Student: The target is a DUF3783 domain-containing protein from Eubacteriales, with this sequence: MKETVLLYNFNDKDRLMKIRQALLPLGFRVKTVGREDYGKPLGTLAGVKGMEELTEADHSGDGLCSDFDDEMAVLAGLTSSQVDSFIRTLRKKGVGRIDYKAVLTSVNKDWDSVHLYHEIKKEHEAMTAADRENVSD

The starting design is a 64-residue minibinder: SKFDERILDLLLEVTMNVDYAFEFFRKYIEKGMTPEELLKDFSKYMKKRAKRFKKELKKILEEQ

Predicted starting complex, target first:
């Protein structure tokens, strides 16, 4: 599959352009994901072979799962070295930190975007806010 | 090395945010840890997450 970066909620157009320009030399496909696609499997959005047809038609229930406003990136088809290059290249080019980054896996390729976001968010909040409050006391 | 790359791949598979995978991997490399030492370190992390989640859940249940 083609190395693909899915970007969610990068609403600052200058920031998004800077990201696209920084990633261009790495040869990754950069795709923005709109809320209309949040109900599709991540593998479908990333272009996993054999999942192309799973995205048809069903937007039912999306209003209940709503959405999220935080920036998120999903890295699909990248080796671990390419993931490292993604992070280092954005840092070198002065792109501000992307707090929520995940790789596409054999497990989460079947999840939708909202499910992935909630799992990343739970991890982030549990590890950063709660632990710091305990230490501070 | 190819062995170290497989360790990183596993860390990427089991964490949600890649930042935590790289945090464990950098420590593993910089300190010259054995895979067994890395496993202990990661297991402490997972136990800490679970313990913190239980604590926060109890607070939410007590606030009703």
């Amino acid at each position: 599959m083609k190395e693909t970066v899915l970007l969610y909620n990068f609403n600052d157009k200058d920031r998004l352009m800077k990201i696209r320009q920084a990633l261009l030399p790495l040869g990754f496909r950069v795709k923005t994901v709109g809320r209309e696609d949040y109900g599709k499997p991540l593998g479908t959005l990333a272009g996993v072979k054999g999942m192309e047809e799973l995205t048809e038609a069903d937007h039912s229930g999306d209003g209940l799962c709503s959405d999220f406003d935080d920036e998120m990136a999903v890295l699909a088809g990248l080796t671990s070295s390419q993931v490292d290059s993604f992070i280092r290249t954005l840092r070198k080019k002065g792109v501000g930190r992307i707090d929520y980054k995940a790789v596409l896996t054999s497990v989460n390729k079947d999840w939708d975007s909202v499910h992935l976001y909630h799992e990343i968010k739970k991890e982030h909040e549990a590890m950063t806010a709660a632990d710091r409050e305990n230490v501070s006391d | 090395s190819k062995f170290d790359e497989r360790i990183l791949d596993l860390l990427l598979e089991v964490t949600m945010n890649v930042d935590y995978a790289f945090e464990f991997f950098r420590k593993y490399i910089e300190k010259g840890m054995t895979p067994e030492e890395l496993l202990k370190d990661f297991s402490k992390y997972m136990k800490k997450r679970a313990k913190r989640f239980k604590k926060e859940l109890k607070k939410i249940l007590e606030e009703q």

What does the site look like?

Tutor: The target offers nonpolar side chains such as V83, I87, V103 and M127, a strand running through K101, positive charges at R97 and K101, and a helix bearing the acidic E123 and D131. The binder meets it mainly with helices 1 and 2 and the loop between them. All structures and effects on binding here are computed predictions, not laboratory measurements.

Student: With the starting design as the baseline, what does the binder substitution N17D do?

Tutor: Predicted binding is far weaker. In the binder's loop, N17 hydrogen-bonds to the backbone of target D99, and its own backbone bonds to target E123. Aspartate cannot donate a side-chain hydrogen bond and brings negative charge near two acids. That may be the cause, but the candidate cannot be placed reliably.

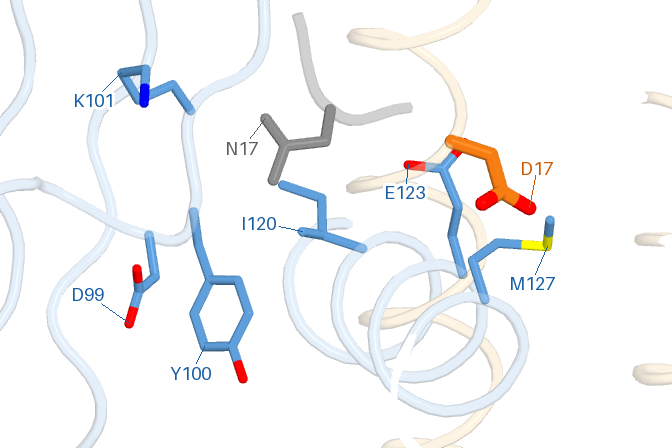
N17D overlaid on the baseline pose near target D99 and E123, with the old side chain gray, the new one orange and target residues blue. Each close-up shows one of several predicted models, with close polar atoms joined by dashes; the text goes by what most predictions agree on, which may be fewer bonds.

Student: What about D19S and F22Y in helix 2?

Tutor: This candidate scores below the baseline. Binder D19 forms salt bridges with target R97 and K101, while F22 rests against target V83, D84 and I87. Serine removes the charge, and tyrosine adds a hydroxyl at a largely nonpolar patch. Either could hurt, and the new arrangement is uncertain.

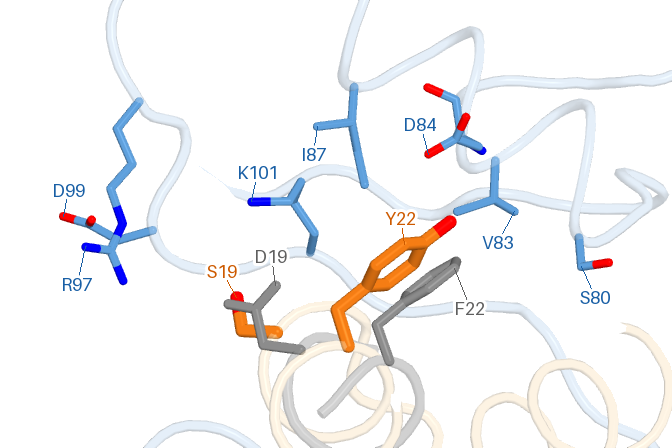
D19S and F22Y with target V83, I87, R97 and K101.

Student: And T15N in helix 1 with R52Y in helix 4?

Tutor: The calculation strongly disfavors them. Binder T15 only grazes target E123, as R52 does target A126. The candidate has no dependable placement, and such marginal contacts do not explain so large a drop.

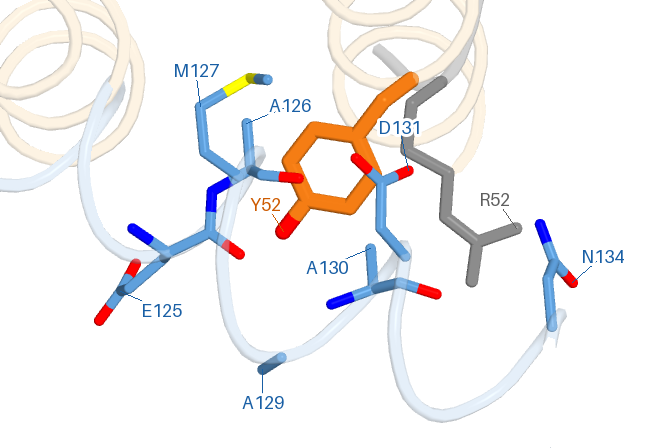
R52Y overlaid on the baseline pose near target A126 and A130.

Student: How do N17A, Y20W and R52K fare together?

Tutor: Computed binding goes down sharply, leaving the binder's position unresolved. Alanine cannot make the side-chain bond from N17 to target D99. Tryptophan adds bulk where Y20, in helix 2, lies against target E123 and M127, while lysine keeps the charge of R52. The effects cannot be separated.

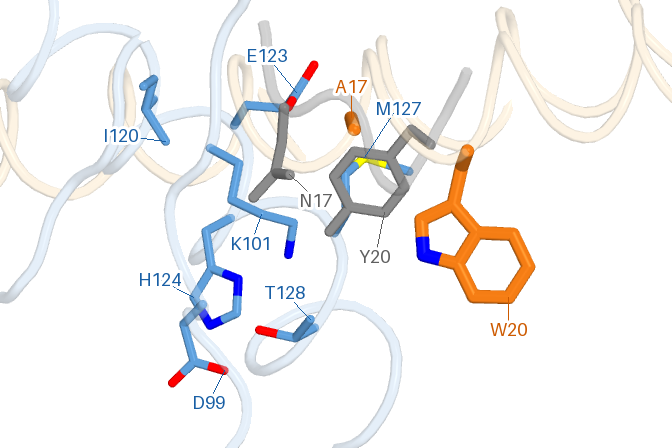
N17A and Y20W overlaid on the baseline pose near target D99, E123 and M127.

Student: What happens with E5Y and L8N in helix 1, plus R49F in helix 4?

Tutor: The candidate is far inferior by the score. Binder E5 skims target S80 and S81, L8 leans on target S80, and R49 lies against target E123. Making L8 polar or removing a positive charge beside that acid could be costly, though there is no trustworthy pose to check.

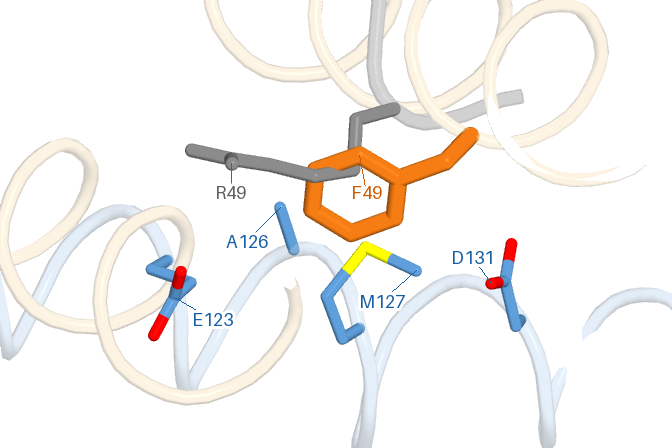
R49F overlaid on the baseline pose near target E123 and M127.

Student: What does Y20Q do by itself?

Tutor: Predicted binding is stronger, and this becomes the baseline. Tyrosine touches target E123 and M127; the slimmer glutamine keeps only M127, and the binder shifts. Loop residue M16 gives up target E119, I120 and E123, gaining contact with target V107 and a backbone-to-backbone hydrogen bond with target V103. Binder D9 adds a bond to the backbone of target S80. Removing the ring plausibly lets the binder settle against the strand.

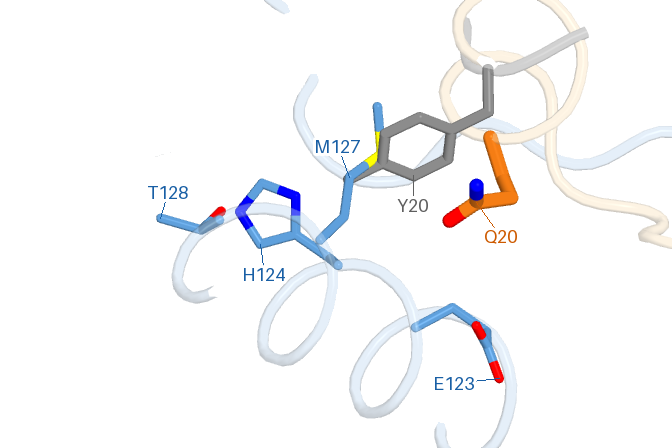
Y20Q with target E123, H124 and M127.

Student: What about E23K and E30K, both in helix 2?

Tutor: The pair is favored by the calculation and carried forward. Binder E23 hardly reaches target M127, whereas K23 lies against it and forms a salt bridge with target D131. A bridge between binder R52 and target E123 is lost. Position 30 has no persistent contact either way, so K23 is the likelier contributor, though it is not tested alone.

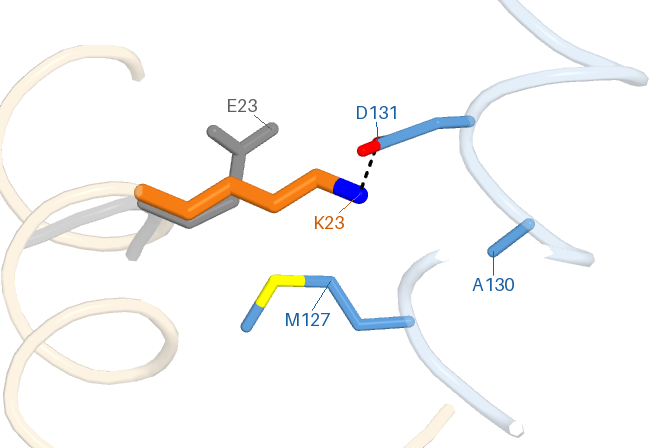
E23K with target M127, A130 and D131.

Student: And F3L and E13K in helix 1, with D41Y in helix 3?

Tutor: Computed binding goes up, so all three join the baseline. Positions 3 and 41 stay off the interface, and K13 touches target T105 less than E13 does. Binder L12 gains target V83, while D19 loses contact with target M127. These changes do not clearly explain the gain.

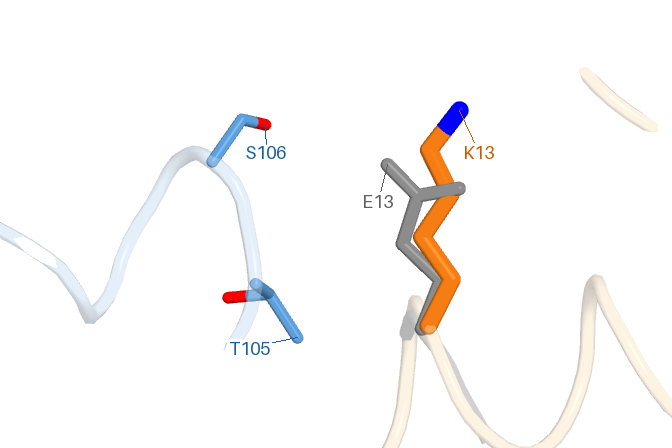
E13K with target T105 and S106.

Student: How about A21G in helix 2 with L38F in helix 3?

Tutor: Predicted binding is weaker. Neither position holds a target contact before or after, but binder M16 loses target T105. Glycine tends to destabilize helices, so the effect may be indirect, although this pair alone cannot show which substitution matters.

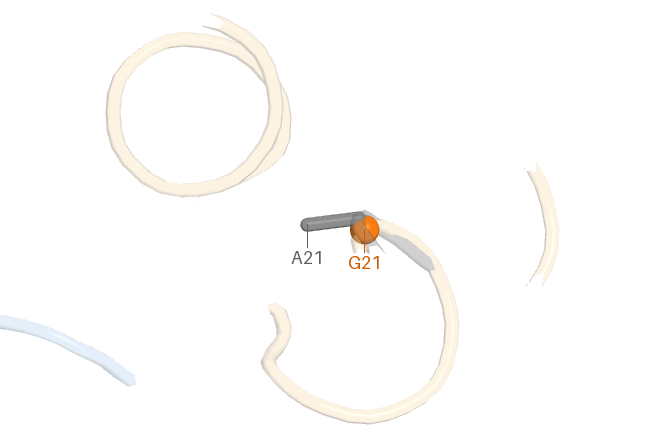
A21G, with no target residue close enough to draw.

Student: What comes of D9L in helix 1 with D19Y?

Tutor: That scores far below the baseline. Binder D9 hydrogen-bonds to both the side chain and backbone of target S80, which leucine merely brushes. Tyrosine trades the salt bridges to target R97 and K101 for a faint touch on R97, and binder M16 loses target T105 and V107. Both acids appear to supply polar pairing that the replacements lack.

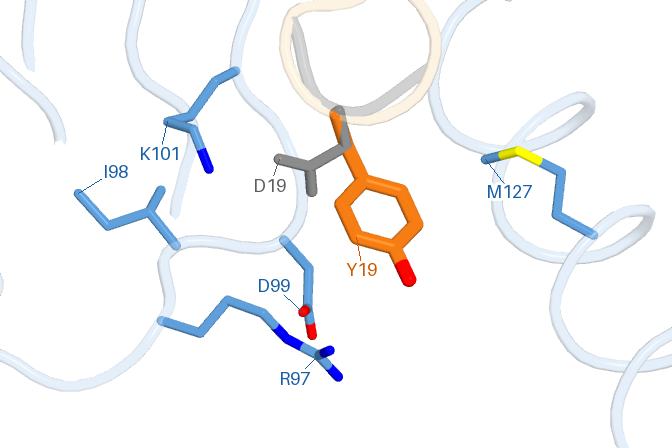
D19Y with target R97, D99 and K101.

Student: And N17F with D19E?

Tutor: They are heavily disfavored by the calculation, with no reliable placement. In this baseline N17 sits against target I120, where phenylalanine may be too large. Glutamate keeps the charge of D19, but its extra length could misalign the bridges to target R97 and K101.

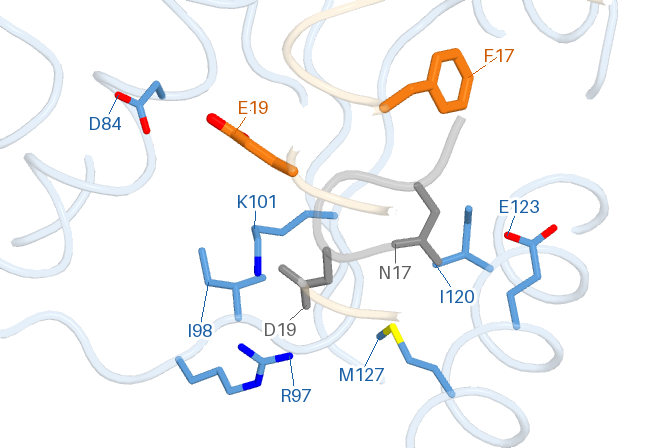
N17F and D19E overlaid on the baseline pose near target R97, K101 and I120.

Student: What does L38F do alone?

Tutor: It scores about level with the baseline and is not kept. Neither side chain engages the target. This points to A21G as the liability in the earlier pair, alone or in combination with L38F.

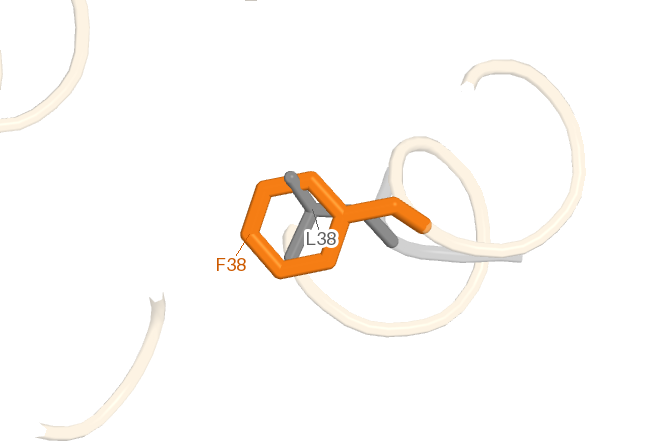
L38F, with no target residue within drawing range.

Student: What about L12F in helix 1 and V18I in helix 2?

Tutor: Computed binding goes down a long way. Phenylalanine keeps the contacts of L12 with target S80, V83 and V103. Isoleucine keeps the backbone bond to target K101 and gains target L75 and V103 while losing I87. However, binder D9 and M16 lose their bonds to the backbones of target S80 and V103, and M16 returns toward target E119, I120 and E123. The added bulk seems to lever the binder out of position.

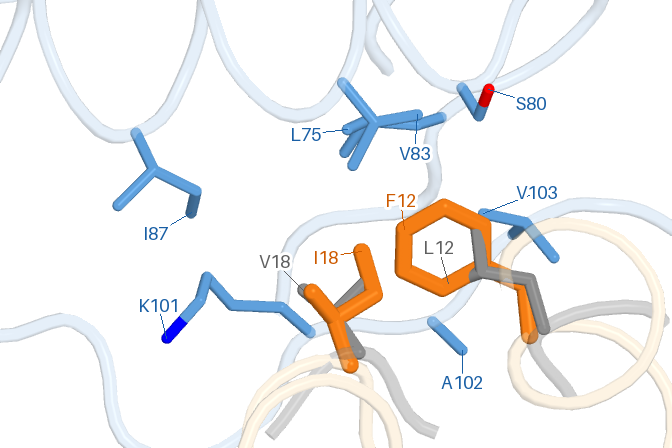
L12F and V18I with target L75, V83 and V103.

Student: And V18A with F22I?

Tutor: Predicted binding is much weaker. Alanine retains the backbone bond and contact with target K101 but loses target V83, I87 and A102. Isoleucine only skims target D84 and I87, which the F22 ring covers. Binder L12 also loses target V103, and D19 its bridge to target R97. New contacts with target M127 and A130 apparently cannot offset an underfilled nonpolar patch.

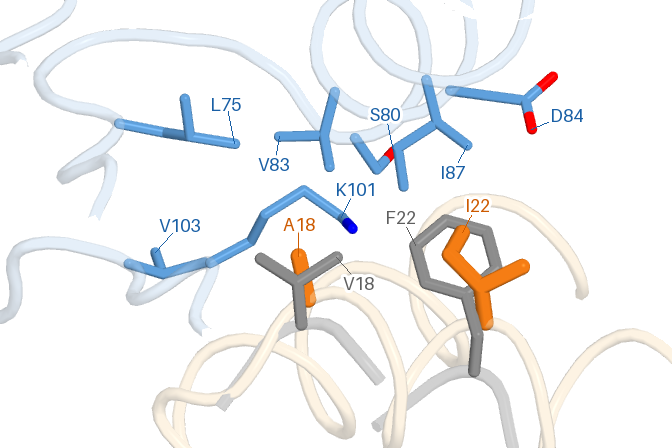
V18A and F22I with target V83, D84, I87 and K101.

Student: How does A21G fare with G32N in a loop and Y45K in helix 3?

Tutor: The candidate is inferior by the score. None of these positions has a lasting target contact in the baseline or the candidate. Yet binder D9 loses its bonds to target S80, and M16 its bond to target V103, while K13 and D19 pick up target T105 and M127, respectively. Glycine is again a suspect, though not isolated.

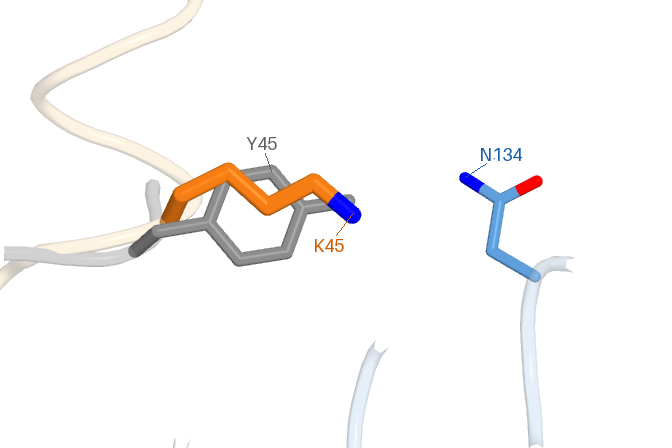
Y45K with target N134.

Student: What about K23H and R49D, with M46R in a loop?

Tutor: Computed binding is essentially unchanged, and the baseline stays. Histidine keeps target M127 but loses the bridge to target D131. Binder R49 bridges to target E123 in the baseline; D49 does not, but R46 takes over that pairing, which may compensate.

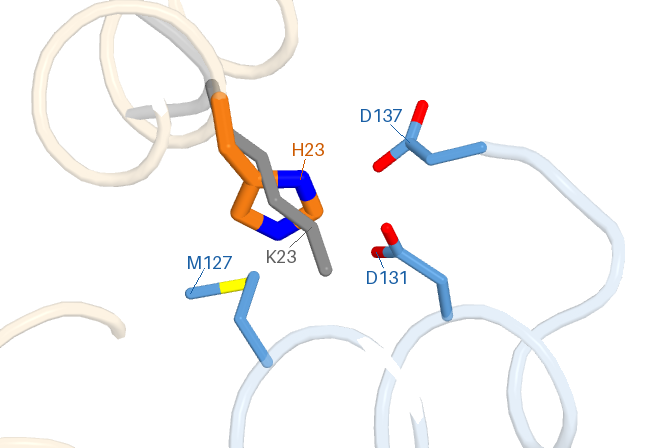
K23H with target M127 and D131.

Student: And M16Q and N17F, with K48F in helix 4?

Tutor: They score far below the baseline. Binder M16 nestles among target T105, V107, N108 and W111, where polar glutamine may fit poorly. Phenylalanine again replaces N17 beside target I120, while K48 has no regular partner. With the pose undetermined, the loop substitutions are only the likelier causes.

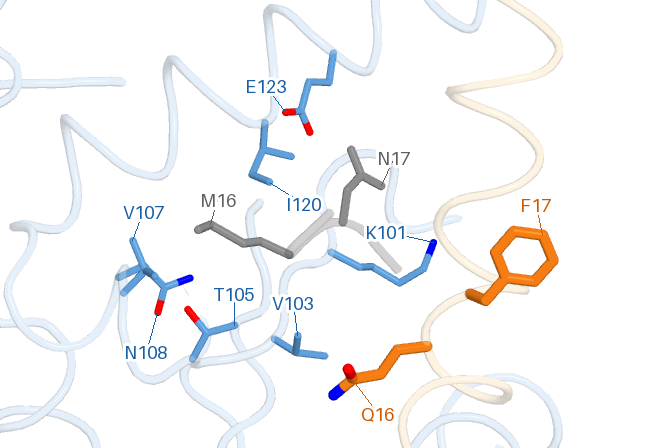
M16Q and N17F overlaid on the baseline pose near target V103, V107 and I120.

Student: What do L12V, T15E and R52N do?

Tutor: Predicted binding is far weaker, and no clear arrangement emerges. Valine shortens the reach of L12 toward target S80, V83 and V103, which may loosen the fit. Binder T15 has no stable contact here and R52 only grazes target S106 and V107, but their charge changes could also matter.

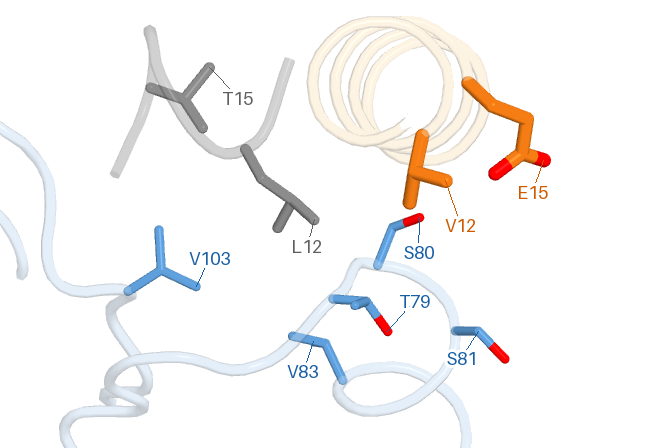
L12V and T15E overlaid on the baseline pose near target S80, V83 and V103.

Student: How about K54E in helix 4?

Tutor: The calculation shows no real preference, so it is not adopted. Neither lysine nor glutamate engages the target, which probably explains why reversing the charge matters so little.

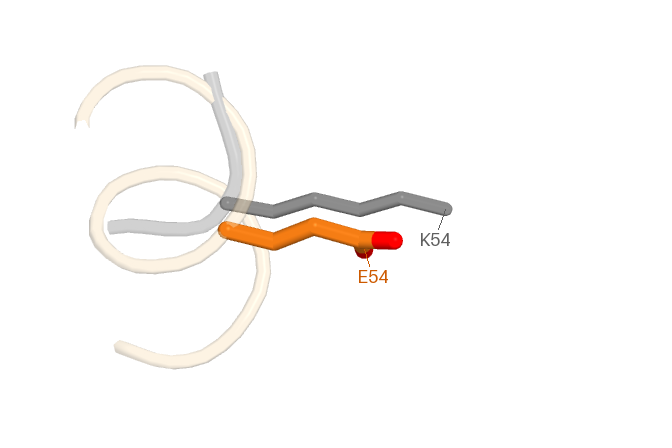
K54E, with no target residue near enough to show.

Student: Which design comes out best overall?

Tutor: The one carrying F3L, E13K, Y20Q, E23K, E30K and D41Y. Its predicted binding is far stronger than the starting design's, and its interface is modelled with confidence: SKLDERILDLLLKVTMNVDQAFKFFRKYIKKGMTPEELLKYFSKYMKKRAKRFKKELKKILEEQ

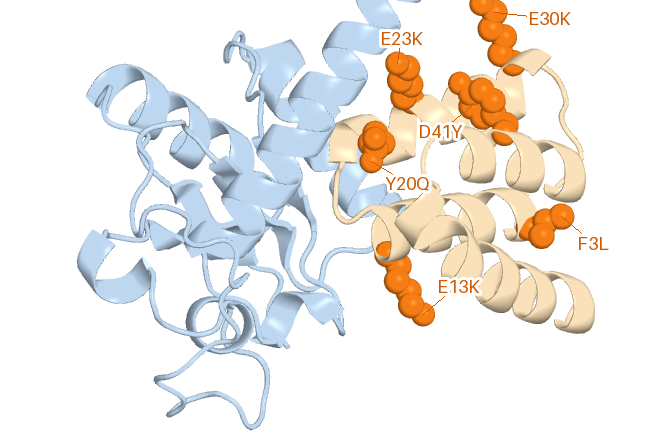
The final complex, with the target pale blue, the binder pale orange and side chains that differ from the start as orange spheres.

Student: So what does this target want from a binder?

Tutor: The predictions favor a closely fitted nonpolar center, with binder L12, V18 and F22 covering target V83, I87 and V103, and the backbones of M16 and V18 bonding to the target strand. They favor methionine at 16, asparagine at 17, and glutamine over tyrosine at 20. Around that center, binder D9 bonds to target S80, D19 pairs with target R97 and K101, and positive side chains meet target E123 and D131, with some apparent freedom in their arrangement.

Candidates that enlarge or shrink the central side chains, replace N17 or D19, or put glycine at 21 in helix 2 are disfavored. Most of those substitutions come in groups, so the overall pattern is better supported than any single position's share.